Substitutions in a minibinder against a VRR-NUC domain-containing protein

The target is a VRR-NUC domain-containing protein.

Target sequence: MNESRIERRLVDGVKKLGGMCLKFVSPGTPGVPDRLIITPTGRIIFAELKTETGRLAKIQRYTIGEMQKRGADVRVVKGIDEVMRLLAEIEGGGGQ

Starting binder sequence: DEYIVLDNQIQIVLNTQKIGLRTMLKNLKKKKIKSKKFKKKAKKVFKLIYMIENEVKDPKEKTKIFVEAAVLYAKILADYLKKMKAAQ

All structures and effects on binding here are computed, not measured, and reflect how a structure prediction model judges the interface.

What happens with A70->L, in the binder's third helix? The candidate comes out far behind the parent sequence, the best design so far, in the prediction. A70 only grazes target L22, L36 and I38, and with leucine the binder cannot be placed reliably. The gap may be too tight for a larger side chain.

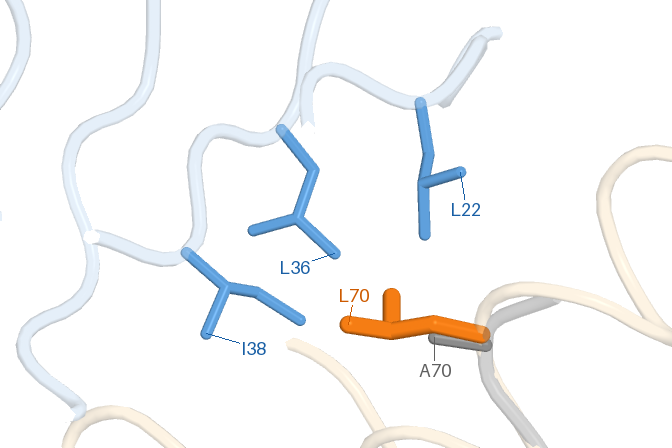
A70->L laid onto the parent's pose, with the old side chain gray, the new one orange and target L22, L36 and I38 blue. In every panel, a dashed line is a polar contact in that particular model; the description keeps to bonds found in a majority of the models.

How does A70->T fare at the same position? It comes out behind in the prediction. Threonine rests against target L22 more fully than alanine does, but its branch and hydroxyl probably fit poorly in a narrow, nonpolar space.

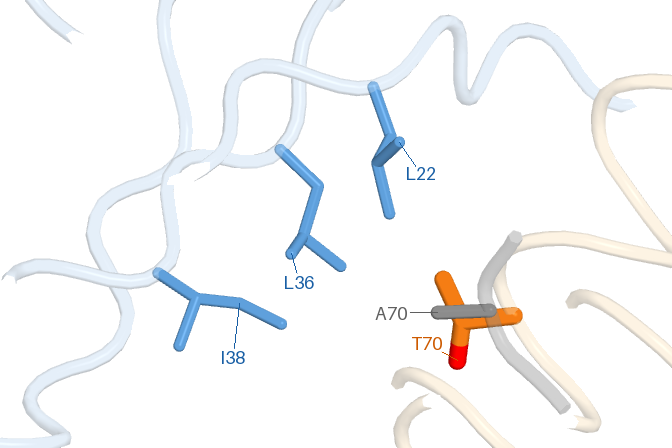
A70->T with target L22, L36 and I38.

What does I12->V do in the binder's first helix? The prediction puts it behind the parent sequence. Isoleucine lightly touches target F46, M67, R70 and A72, while valine, one carbon smaller, settles against M67. These contacts do not readily explain the setback.

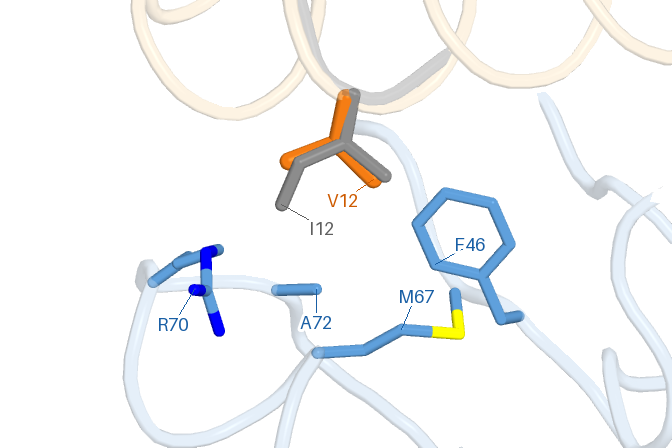
I12->V with target F46, M67, R70 and A72.

And Y80->I, in the binder's third helix? This candidate comes out far behind in the prediction. Tyrosine lies against target P27, whereas isoleucine leaves the binder's placement uncertain. Aromatic rings pair well with proline, and a branched aliphatic group may be a poor substitute for that flat face.

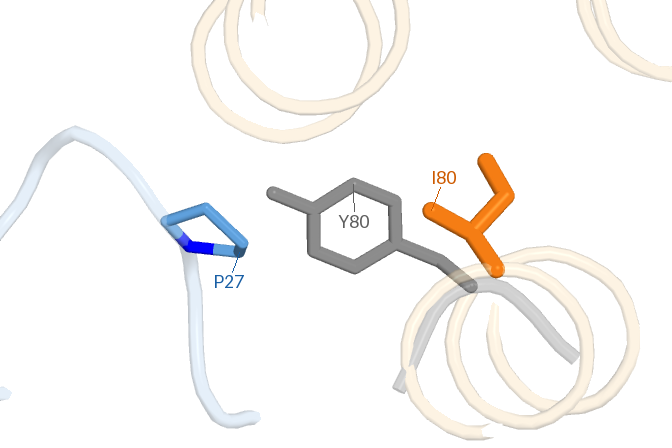
Y80->I laid onto the parent's pose, with target P27.

Where does A70->I leave the binder? It lands far behind in the prediction. Alanine's light contact with target L22, L36 and I38 gives way to a complex with no dependable arrangement. Threonine costs something here and both larger residues cost more, which suggests a size limit.

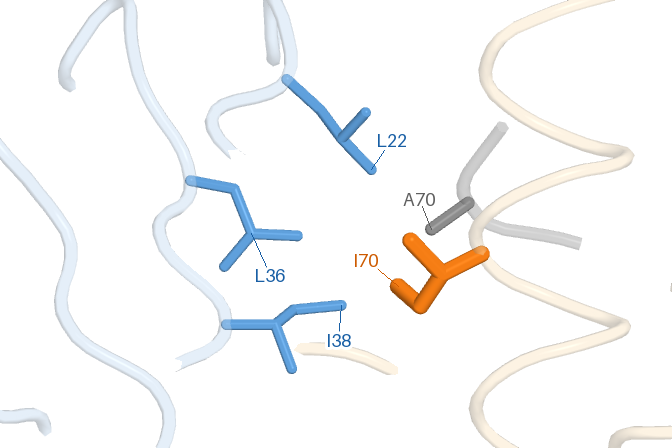
A70->I with target L22, L36 and I38.

What if A74->D puts a charge on the binder's third helix? The candidate comes out behind in the prediction. Alanine brushes target L22 and K23, and aspartate makes a hydrogen bond to the K23 backbone. That bond may not repay the cost of taking a carboxylate partly out of water.

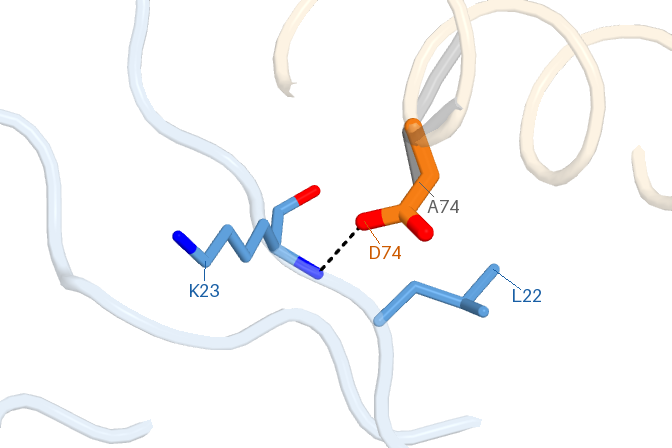
A74->D with target L22 and K23.

How about F66->S, earlier in that helix? In the prediction it falls far behind. Phenylalanine covers target I38 and I44, and with serine no trustworthy pose emerges. A small polar group presumably leaves this hydrophobic patch without a partner.

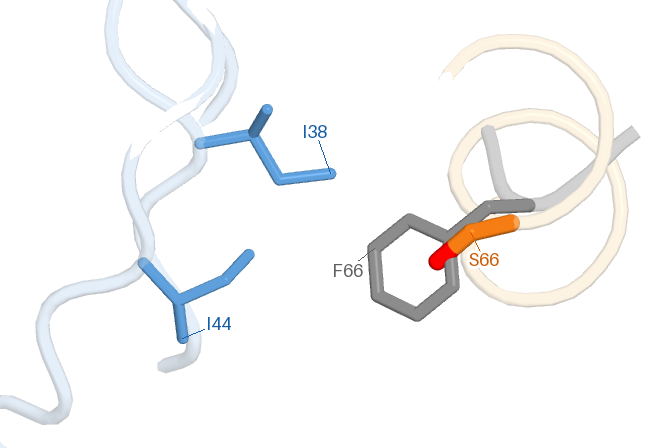
F66->S laid onto the parent's pose, with target I38 and I44.

What follows from N8->W, in the binder's first helix? The substitution comes out far behind in the prediction. Asparagine just reaches target R70, while the tryptophan candidate has no convincing position on the target. Crowding is possible, though so slight an original contact explains little.

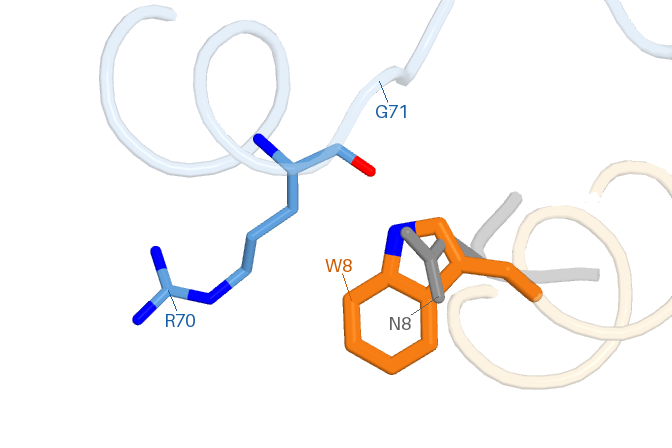
N8->W laid onto the parent's pose, with target R70 and G71.

How does the binder respond to Y80->L? It ends up far behind in the prediction. The ring that met target P27 is gone, and the docking becomes uncertain. Leucine and isoleucine are both hydrophobic, so this site seems to want something more specific, probably the ring.

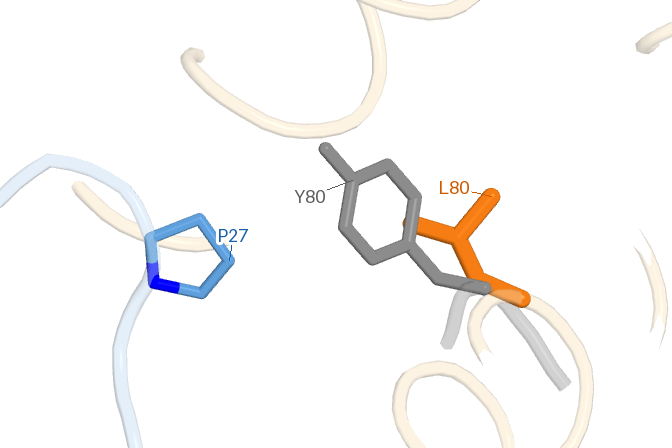
Y80->L laid onto the parent's pose, with target P27.

What is the effect of T16->S, in the binder's first helix? The candidate comes out behind in the prediction. Both residues touch target F24 and form a backbone hydrogen bond to target S26. The unchanged contacts offer no explanation, although losing a methyl group may thin the nonpolar packing.

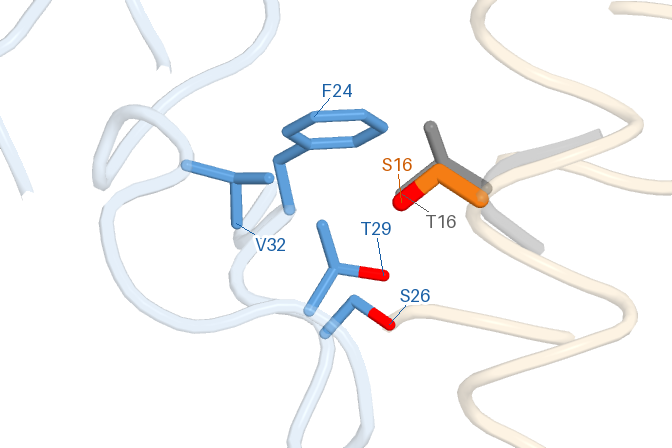
T16->S with target F24, S26, T29 and V32.

And I19->Y, a turn further along? The prediction places it far behind. Isoleucine sits against target G28, and with tyrosine the model cannot settle on a pose. Since glycine allows a close approach to the loop's backbone, a long, rigid ring may be hard to accommodate.

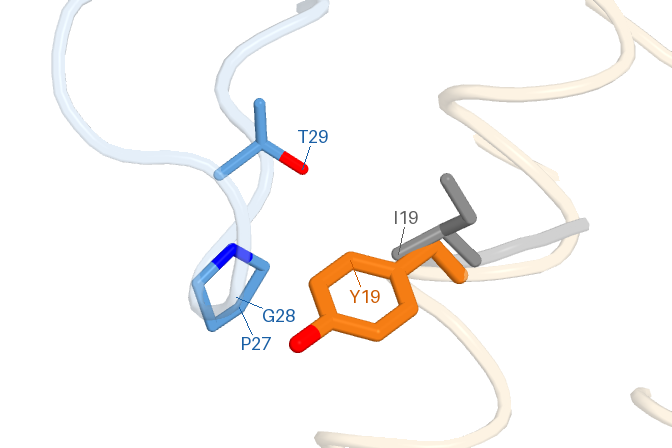
I19->Y with target P27, G28 and T29.

What does A42->V do in the binder's second helix? It comes out ahead in the prediction and joins the parent sequence. Neither residue makes lasting contact with the target, so the interface does not account for the gain. Valine might improve packing within the binder itself.

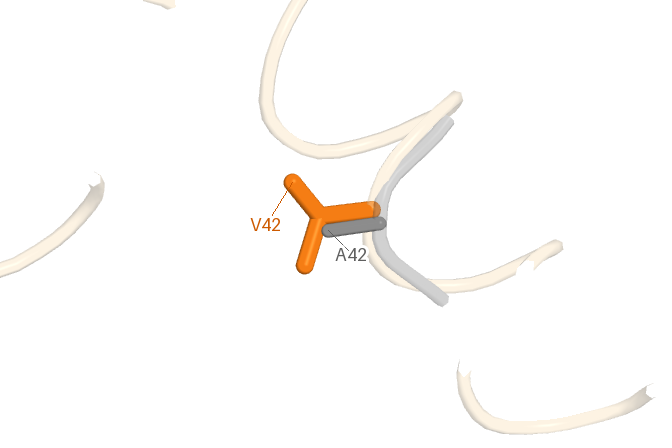
A42->V, with no target residue near enough to draw.

How does T16->L fare in the binder's first helix? This candidate comes out far ahead in the prediction and becomes the parent sequence, keeping V42. Leucine retains threonine's contacts with target F24 and T29 and the backbone hydrogen bond to S26, and adds packing against target S26, V32 and F46. Nearby, binder I12 now engages target F46 and A72, and binder Q17 meets target F24, while binder Q9 lets go of A72. The order of serine, threonine and leucine suggests that this hollow rewards a larger nonpolar side chain.

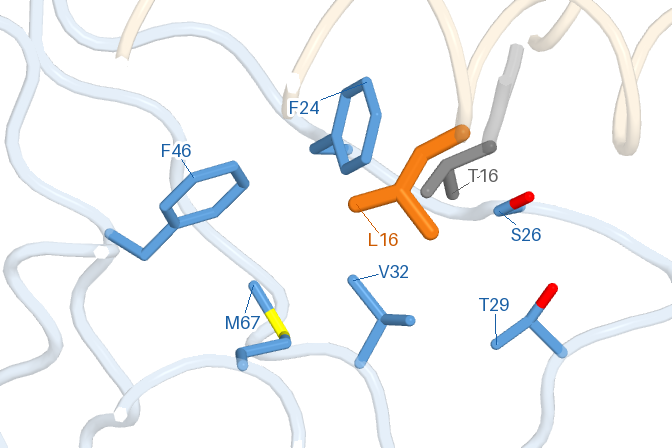
T16->L with target F24, S26, T29, V32, F46 and M67.

What about I10->K, in the same helix? It comes out far behind in the prediction. Isoleucine skims target I44, whereas lysine finds no consistent partner. The binder shifts, separating its I19 from target G28 and its F66 from target I38. I10 may therefore help hold the binding helices in position.

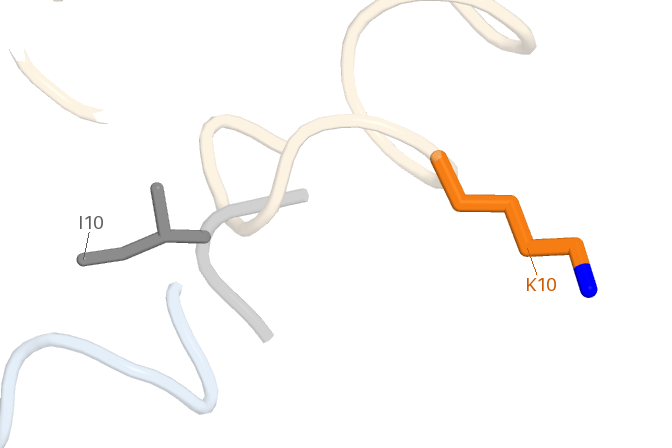
I10->K with the old binder laid onto the new pose and no target residue near enough to draw.

Where does Q17->R, also in the first helix, place the binder? Far behind the parent sequence, according to the prediction. Glutamine leans on target F24, but arginine only grazes target L36. Binder I12 and L16 both lose target F46, and L16 also loses its packing against target S26. A long, charged side chain appears to unsettle this hydrophobic cluster.

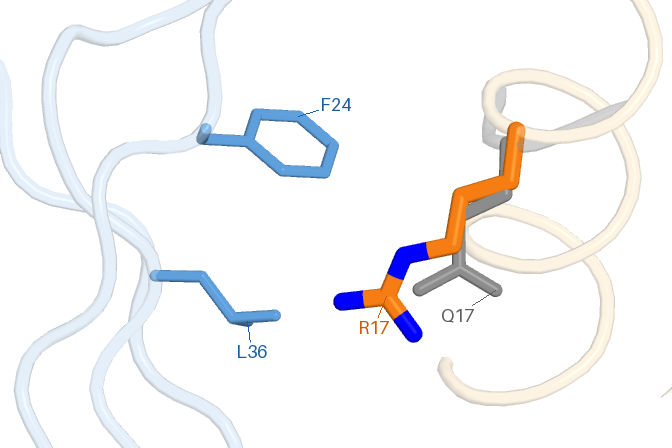
Q17->R with target F24 and L36.

What comes of V13->W, a turn earlier? The candidate trails far behind in the prediction. Valine nestles among target L36, I44 and F46, while tryptophan yields no reliable complex. Its double ring is probably too large for a space that valine already fills.

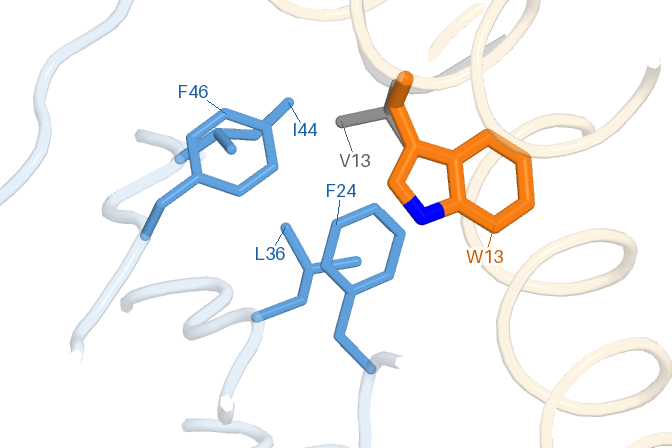
V13->W with target F24, L36, I44 and F46.

How does F66->A fare in the binder's third helix? It comes out behind in the prediction. Phenylalanine's contacts with target I38 and I44 disappear, and alanine makes no lasting ones. As with serine in an earlier parent, the likely cost is an uncovered hydrophobic patch.

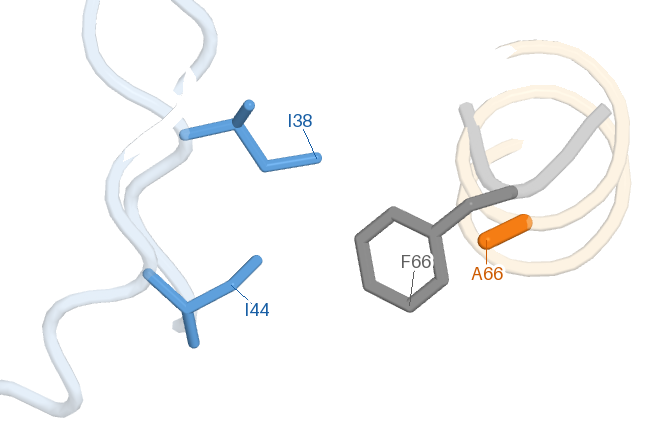
F66->A with target I38 and I44.

What happens with L77->G, further along that helix? The candidate comes out ahead in the prediction, and the substitution is kept. Leucine presses on target F24 and V25, whereas glycine scarcely reaches V25. Binder M24 and Y73 gain packing against target V25, and binder V71 against target L22. In exchange, binder L16 loses its packing and backbone hydrogen bond with target S26, and binder T23 its hydrogen bond to the target P27 backbone. Glycine usually destabilizes a helix, but removing bulk here may let neighboring residues sit closer to the target.

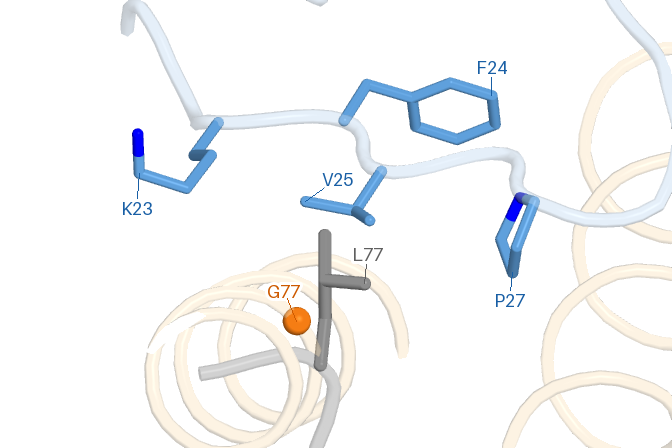
L77->G with target K23, F24, V25 and P27.

The best design overall carries A42->V, T16->L and L77->G. It comes out far ahead of the starting sequence in the prediction, with a confidently modelled interface.

Final binder sequence: DEYIVLDNQIQIVLNLQKIGLRTMLKNLKKKKIKSKKFKKKVKKVFKLIYMIENEVKDPKEKTKIFVEAAVLYAKIGADYLKKMKAAQ

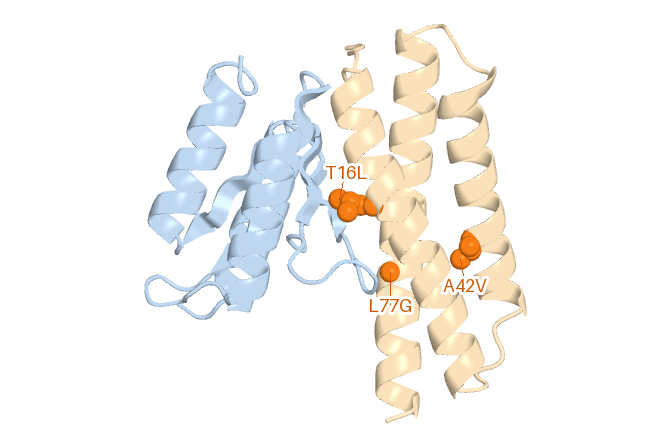
The whole final complex, with the target pale blue, the binder pale orange and the side chains changed by A42->V, T16->L and L77->G as orange spheres.

Against this target, the predictions favor a largely hydrophobic face on the binder's first and third helices, with each side chain sized to its site. On the first helix, they favor leucine at 16, reaching target F24, T29, V32 and F46, supported by isoleucine at 12, a compact valine at 13 and glutamine at 17. Binder I19, T23 and M24 line the target loop from V25 to G28.

On the third helix, they favor aromatic rings at 66, against target I44, and at 80, against target P27. Binder Y73 adds a hydrogen bond to the target V25 backbone, and binder V67 and V71 cover target M20, though no candidate varies these positions. Between the rings, small residues do best: alanine at 70 and 74, and glycine at 77. Away from the interface, valine is preferred to alanine at binder position 42.

For predicted binding, the changes to avoid in the binder are large rings at 8, 13 and 19, added bulk at 70, the charges tried at 10, 17 and 74, shorter side chains at 12 and 16, and loss of the ring at 66 or 80.